# Tuning a nanobody against a VapC toxin

The target is a bacterial VapC family toxin from a type II toxin-antitoxin system, or possibly one domain of it. The modelled site spans helices and nearby loops, mixing acidic side chains with hydrophobic patches. The binder is a nanobody.

Target sequence: MIVADTHLIAYLAMPSPYTEEAERLLVRDPEWVAPVLWRSEFRNALALYLRKGLIRFEQALDIQAEMESLFQGKEYEVASLDVLSLIN

Starting nanobody: QVQLVESGGGLVQAGGSLRLSCGASGTDFRILAMGWYRQASGKQRELVASILRSGSAYYADSVKGRFTISRDNAKNTVYLQMNSLKPEDTAVYYCKARAAYSARLYLYWGQGTQVTVSS

Folding the sequences together gives this model.
């Protein structure tokens, strides 16, 4: 099981030298999850890119829709994982 | 099955131009994010350009201002217009597609087309 963080999601959403490696990781291990907070963190990242003129609004919507489609049904509540991590 | 077929490679003198095409079949082209990668002999494959479903494009620094990626959803085709070619652009160019649906990520690669730039 892979826990996808903001960096992994950014590499998938915004092409970079690390994008191909991130893609192979998810294809190789289809049991990934992301904390439900990823949506708000990702929206903040998209808003920053919009303010910098790196993407247009239509592109931001399309990027978010792709990422939401990828992580649909694979989101978890942070509190449950935090409790399990503390038990160690 | 998704298939990607590249065309348009060849031999060209430095300063010249080529246009690569990649035709996609076997899926809804509109859901694909597309890209071009290249691999020179003895080197690792590297991103050249990519284009999102919306048409937003990204370029490697080494090709910015010289190369243009575009897509034509009606023809299920992505293009790479390569201008002001340099010998350093010599490589096999690969078309790549990515689809994210049903909580899965799907990757597809073409067979590659050779581009050779002579000085």

Residues are numbered sequentially along each chain, not by an antibody scheme. Every structure and outcome here is a computer prediction, not a laboratory measurement. Each mutant is built on the best design so far and compared with it.

## L to F at position 107

The binder's L107, in CDR3, rests against the target's E23 and V27. What happens with phenylalanine there?

The calculation strongly disfavors it, and the mutant has no reliable placement on the target. A rigid ring may fit this helix surface less well than branched leucine. L107 stays.

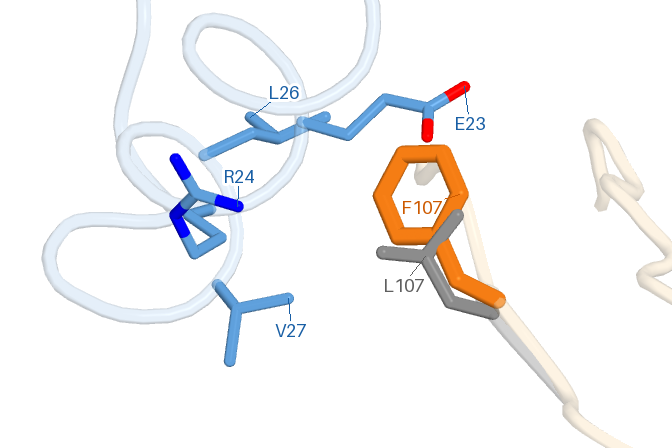
L to F at position 107 near the target's E23, R24, L26 and V27, with the old side chain gray, the new one orange and target residues blue. These views use one predicted model apiece and draw its polar contacts as dashes; the description keeps to bonds found in a majority of the models.

## R to A at position 98

In CDR3, the binder's R98 hydrogen bonds to the target's L12 backbone, lies along E23 and forms salt bridges with E23 and E66. How does alanine compare?

It brings a large predicted loss, with no trustworthy binding pose. A methyl group has neither charge nor reach, so the links to these separate parts of the target presumably vanish together. Arginine is kept.

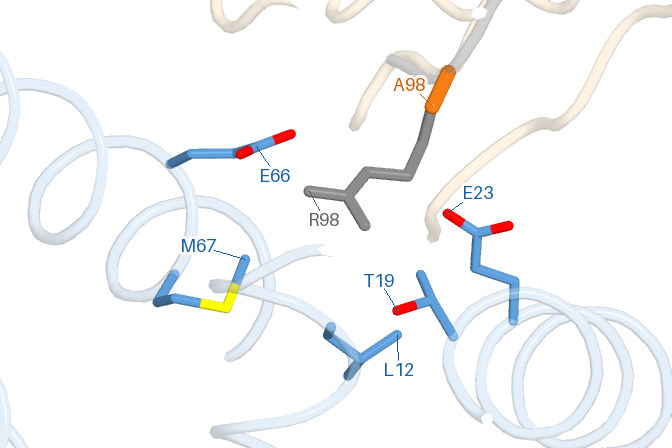
R to A at position 98, laid onto the earlier design's pose, with the target's L12, E23 and E66.

## A to T at position 57

The binder's A57, in CDR2, has no consistent contact with the target. What does threonine do?

The prediction is essentially unchanged. T57 makes a backbone hydrogen bond to the target's Q59, but the added contact brings no evident benefit, and the change is not adopted.

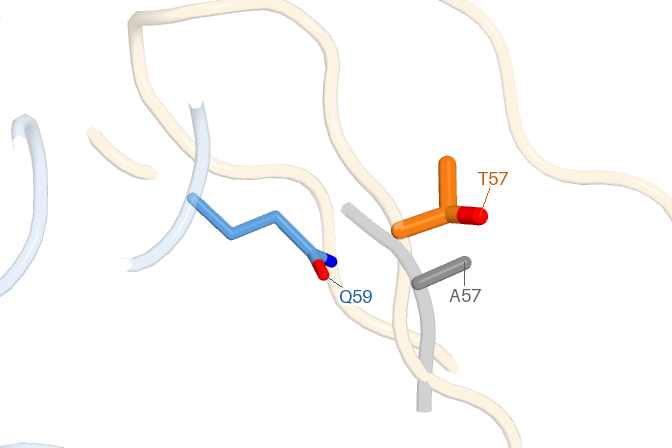
A to T at position 57, beside the target's Q59.

## L to Y at position 107

How does tyrosine fare in place of the binder's L107, which touches the target's E23 and V27?

This mutant is heavily disfavored by the calculation, which cannot place it with confidence. Tyrosine resembles phenylalanine with an added hydroxyl, so their shared ring is the likely problem. Leucine remains.

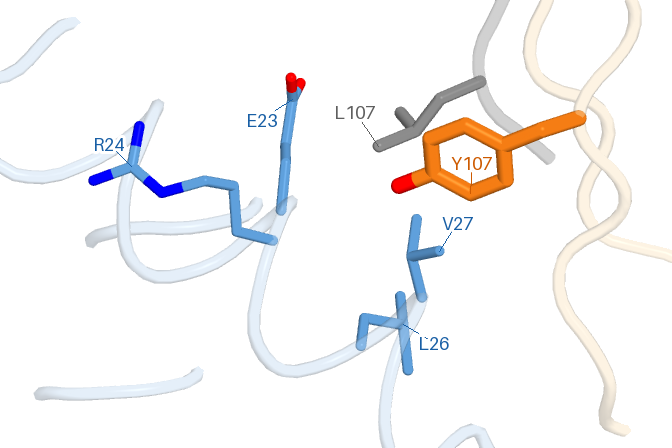
L to Y at position 107, with the target's E23, R24, L26 and V27.

## S to Q at position 54

The binder's S54, in CDR2, sits against the target's Q59 and D62. What comes of the longer glutamine?

The calculation rates the two about equally. Q54 meets the same target residues, which suggests that this spot accepts extra length without rewarding it. Serine stays.

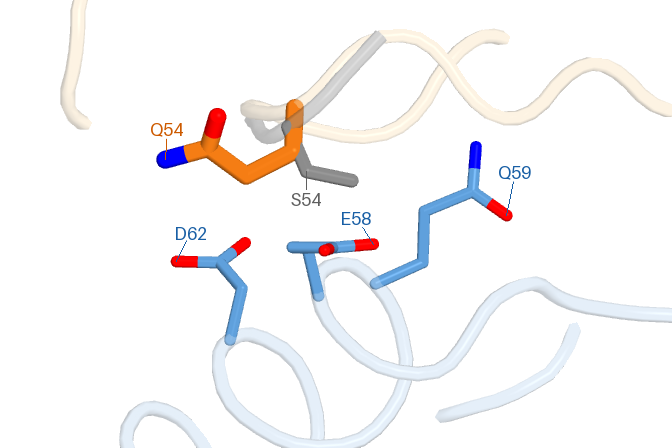
S to Q at position 54, near the target's E58, Q59 and D62.

## A to R at position 33

The binder's A33, in CDR1, only grazes the target's E66. What is the effect of arginine?

The result is a large predicted gain. R33 forms a salt bridge with E66 and a hydrogen bond to the target's A13 backbone. Its long side chain appears to span a gap that alanine leaves open, bringing positive charge and hydrogen bond donors to suitable partners. This mutant becomes the best design so far.

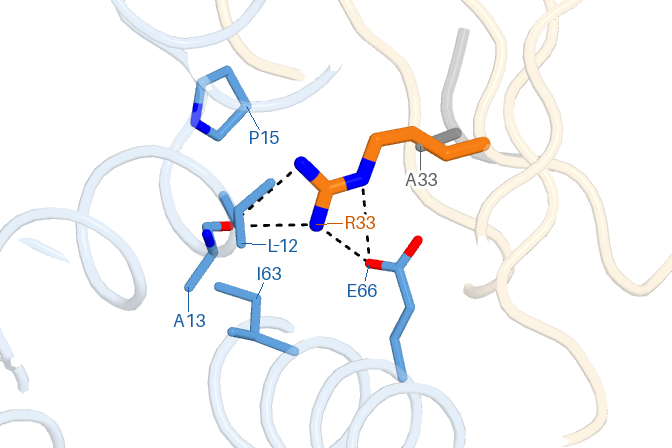
A to R at position 33, with the target's L12, A13, P15 and E66.

## S to L at position 56

In CDR2, the binder's S56 touches the target's Q59. How does leucine do there?

The calculation favors it. L56 keeps the Q59 contact and also reaches the target's I55, while the binder's S54 picks up contact with Q59. Burying leucine against isoleucine probably supplies hydrophobic contact that serine cannot. The best design so far now carries both R33 and L56.

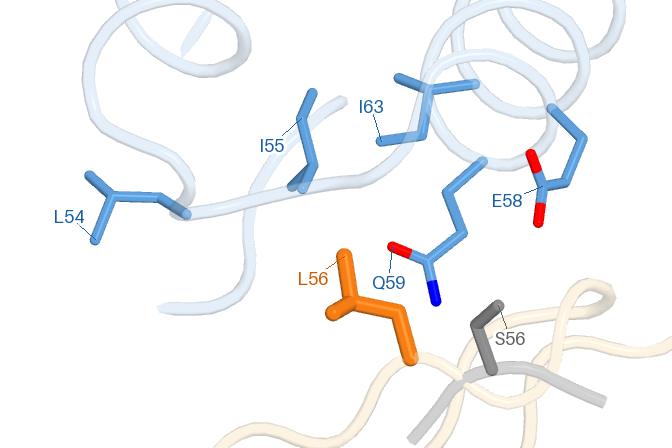
S to L at position 56, near the target's L54, I55 and Q59.

## R to I at position 33

In this design, the binder's R33 hydrogen bonds to the target's L12 and A13 backbone and pairs with E66. What follows from switching to isoleucine?

A predicted loss follows. I33 lies against E66, as the binder's A100 now does too, but the salt bridge and hydrogen bonds are gone. Nonpolar contact seems a poor substitute, and R33 stays.

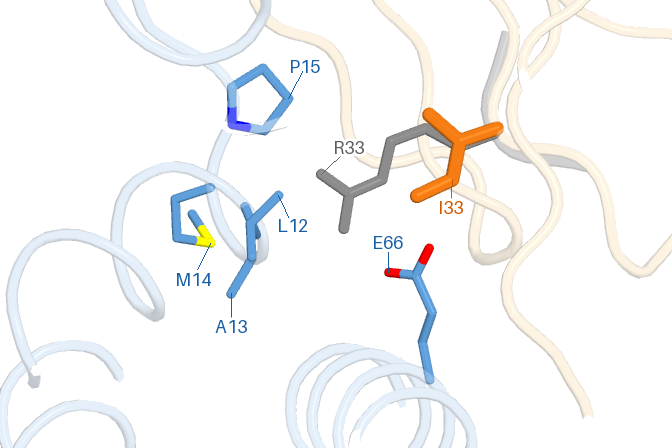
R to I at position 33, with the target's L12, A13 and E66.

## R to D at position 98

The binder's R98 links the target's L12 backbone, E23 and E66. How does aspartate perform in its place?

The predicted loss is large, and no dependable pose emerges. A negative charge would probably be repelled by the glutamates, though the alanine result suggests that removing arginine is already costly enough. The change is dropped.

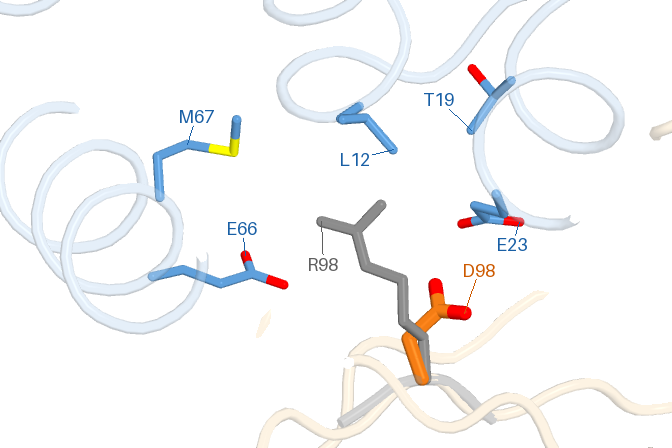
R to D at position 98, laid onto the earlier design's pose, with the target's L12, E23 and E66.

## R to L at position 33

What if leucine replaces the binder's R33, the partner of the target's E66 and the L12 and A13 backbone?

Leucine is disfavored by the calculation. It merely brushes the target's P15, and the binder's W109 loses contact with E20. Like isoleucine, it cannot make arginine's polar bonds, which likely explains the result. R33 is retained.

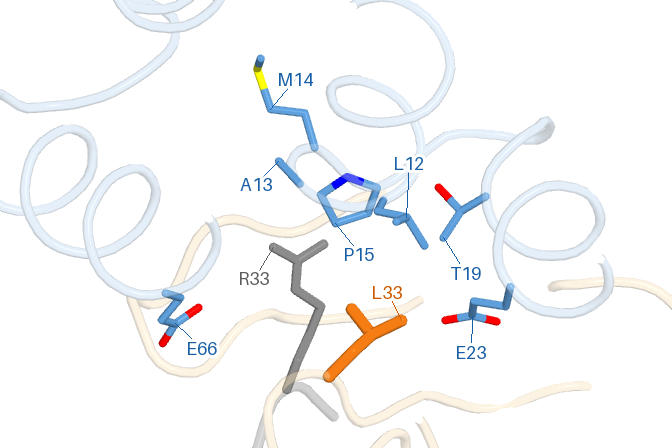
R to L at position 33, near the target's L12, A13, P15 and E66.

## R to S at position 33

Serine is small and polar. How does it compare with the binder's R33, which bonds to the target's L12, A13 and E66?

This mutant shows a predicted loss. S33 scarcely reaches E66, and the binder's R53 loses its hydrogen bond to the target's D62 backbone. The binder's L56, Y58 and A100 gain contacts with M14, S16 and E66 respectively, without making up the difference. Serine is probably too short, besides being uncharged. Arginine stays.

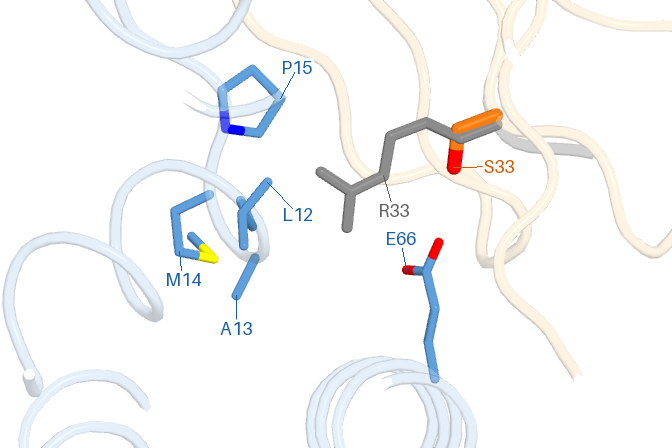
R to S at position 33, with the target's L12, A13 and E66.

## R to K at position 33

The binder's R33 combines a salt bridge to the target's E66 with hydrogen bonds to the L12 and A13 backbone. What happens with lysine, which is also positive?

The calculation disfavors it. K33 pairs with the target's E23 instead and makes neither backbone bond. Among other shifts, the binder's S50 leaves P15 and R53 loses its bond to the D62 backbone. Charge alone seems insufficient: arginine's forked guanidinium group can serve several partners at once. R33 remains.

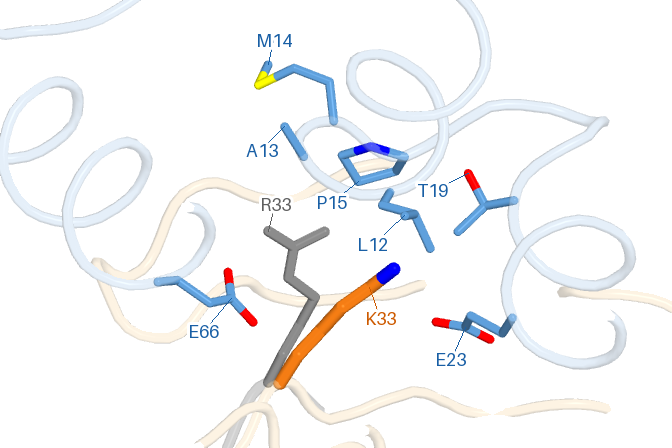
R to K at position 33, near the target's L12, A13, E23 and E66.

## A to G at position 103

The binder's A103, in CDR3, touches the target's K74 and shares a backbone-to-backbone hydrogen bond with S69. What does glycine do?

There is no appreciable predicted difference. G103 loses the K74 contact but keeps the S69 bond, and the binder's S102 adds its own backbone bond to S69. The main chain may matter more here than the methyl group. Alanine is kept.

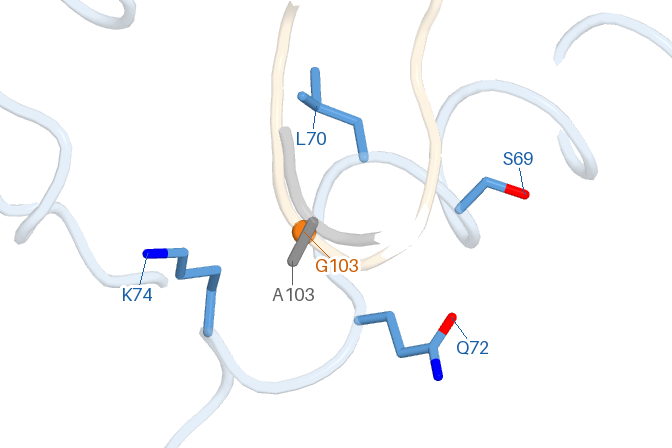
A to G at position 103, with the target's S69 and K74.

## L to H at position 107

The binder's L107 lies against the target's E23 and V27. How does histidine fare?

It gives a predicted loss, though a milder one than phenylalanine or tyrosine gave in the starting design. H107 keeps V27 but trades E23 for R24, and the binder's L105 gains contact with the target's L26. A smaller ring may be easier to accommodate while still fitting worse than leucine, which stays.

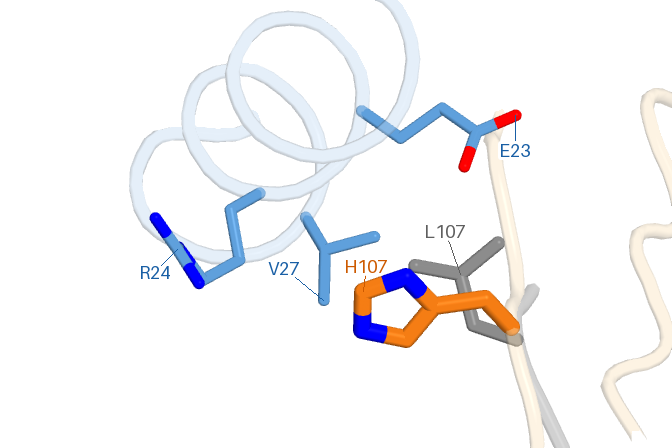
L to H at position 107, beside the target's E23, R24 and V27.

## Y to F at position 58

In CDR2, the binder's Y58 covers the target's M14 and P15. What is the effect of phenylalanine, which lacks the hydroxyl?

The two come out about level in the calculation. F58 touches the same residues, so the ring probably does the work and the hydroxyl adds little. Tyrosine is left in place.

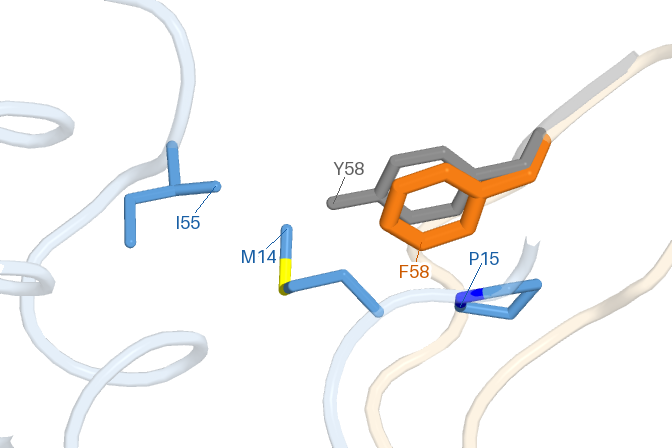
Y to F at position 58, with the target's M14, P15 and I55.

## S to W at position 50

The binder's S50, in CDR2, sits against the target's P15. What comes of putting tryptophan there?

The calculation disfavors it by a wide margin. W50 touches P15 and also T19, but the binder's L52 loses its own contact with P15. The bulky ring may disturb the close fit around this target loop. S50 is retained.

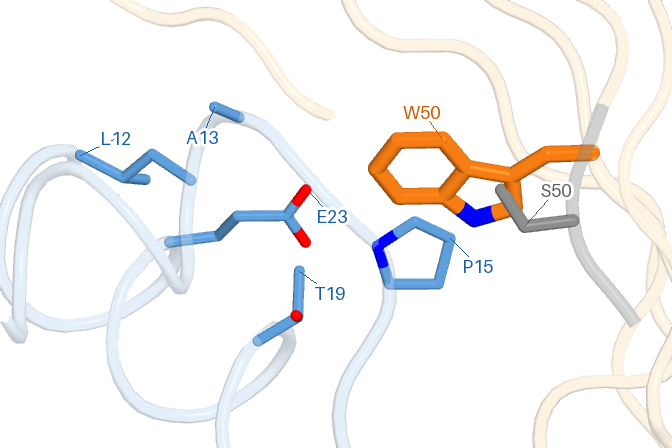
S to W at position 50, near the target's P15 and T19.

## S to L at position 50

How does leucine, smaller than tryptophan, compare with the binder's S50 beside the target's P15?

It produces a large predicted loss and leaves the pose uncertain. With no new contacts to inspect, the cause is unclear, but both replacements are consistent with a space that suits only a small side chain. Serine stays.

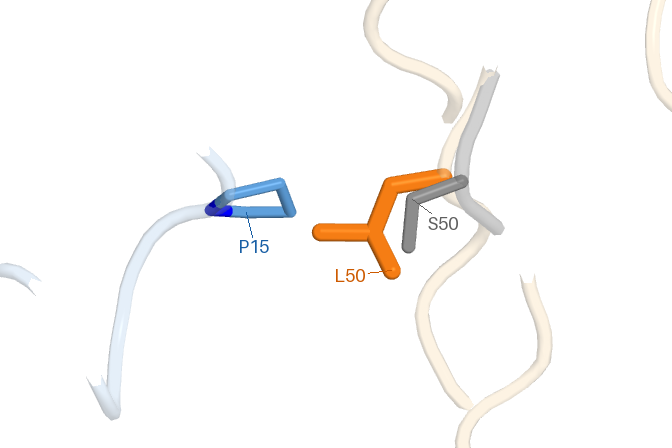
S to L at position 50, laid onto the earlier design's pose, beside the target's P15.

## R to K at position 98

The binder's R98 bonds to the target's L12 backbone and bridges E23 and E66. What does lysine do here?

This mutant is strongly disfavored by the calculation. K98 keeps the L12 and E23 contacts but loses the salt bridge to E66. The binder's R33 settles against A13 and E66, while S50 loses P15, and R53 and S54 each give up a contact with D62. Engaging both glutamates may take arginine's longer reach and broader tip. R98 is kept.

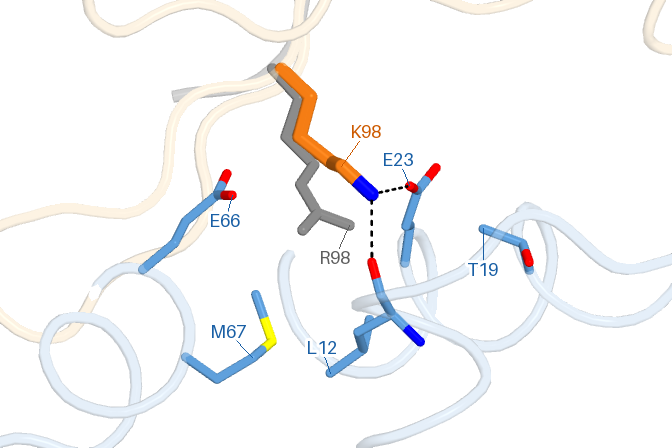
R to K at position 98, with the target's L12, E23 and E66.

## K to N at position 96

The binder's K96, in CDR3, forms a salt bridge with the target's E23. How does neutral asparagine compare?

The predicted outcome hardly moves, although N96 has no lasting contact with the target. The bridge may be dispensable because the binder's R98 also pairs with E23. The change is not carried forward.

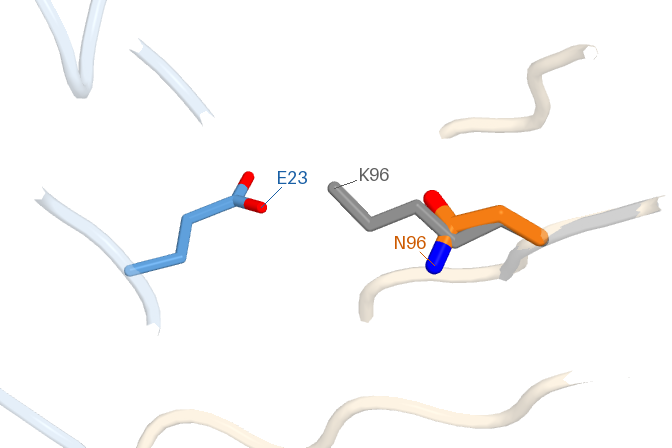
K to N at position 96, near the target's E23.

## The final design

The best design overall carries A to R at position 33 and S to L at position 56. It represents a large predicted gain over the start, and its modelled interface is moderately confident.

Final nanobody: QVQLVESGGGLVQAGGSLRLSCGASGTDFRILRMGWYRQASGKQRELVASILRSGLAYYADSVKGRFTISRDNAKNTVYLQMNSLKPEDTAVYYCKARAAYSARLYLYWGQGTQVTVSS

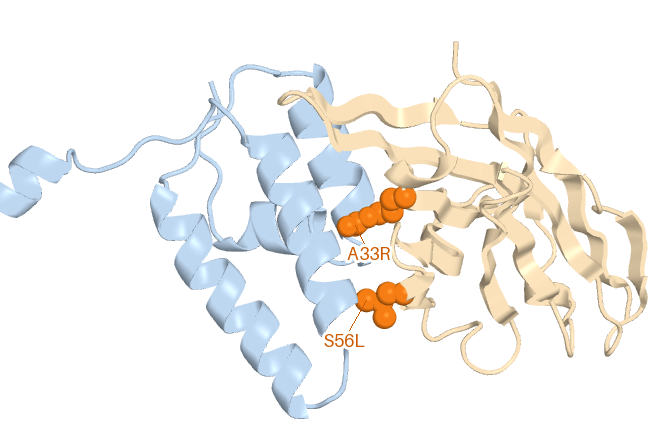
The whole final complex, with the target pale blue, the binder pale orange and the side chains that differ from the start as orange spheres.

## What this target wants from a binder

The predictions favor arginine at binder positions 33 and 98. Together these engage the target's acidic E23 and E66 and the backbone of L12 and A13. Every replacement tried for either arginine is disfavored, including lysine, and the losses are greatest at 98.

Around this charged center, the calculation favors leucine at binder position 56, against the target's I55 and Q59, and at 107, against E23 and V27. Beside the target's P15, it prefers small serine at binder position 50 and accepts either tyrosine or phenylalanine at 58. The changes tried at 54, 57, 96 and 103 make little difference. The binder's R53 and L105 also contact the target, but their importance is untested.

The predictions argue against rings at 107, bulk at 50 and giving up either arginine. They also caution against judging by contacts alone: a new hydrogen bond at 57 and a lost salt bridge at 96 both leave the outcome about the same.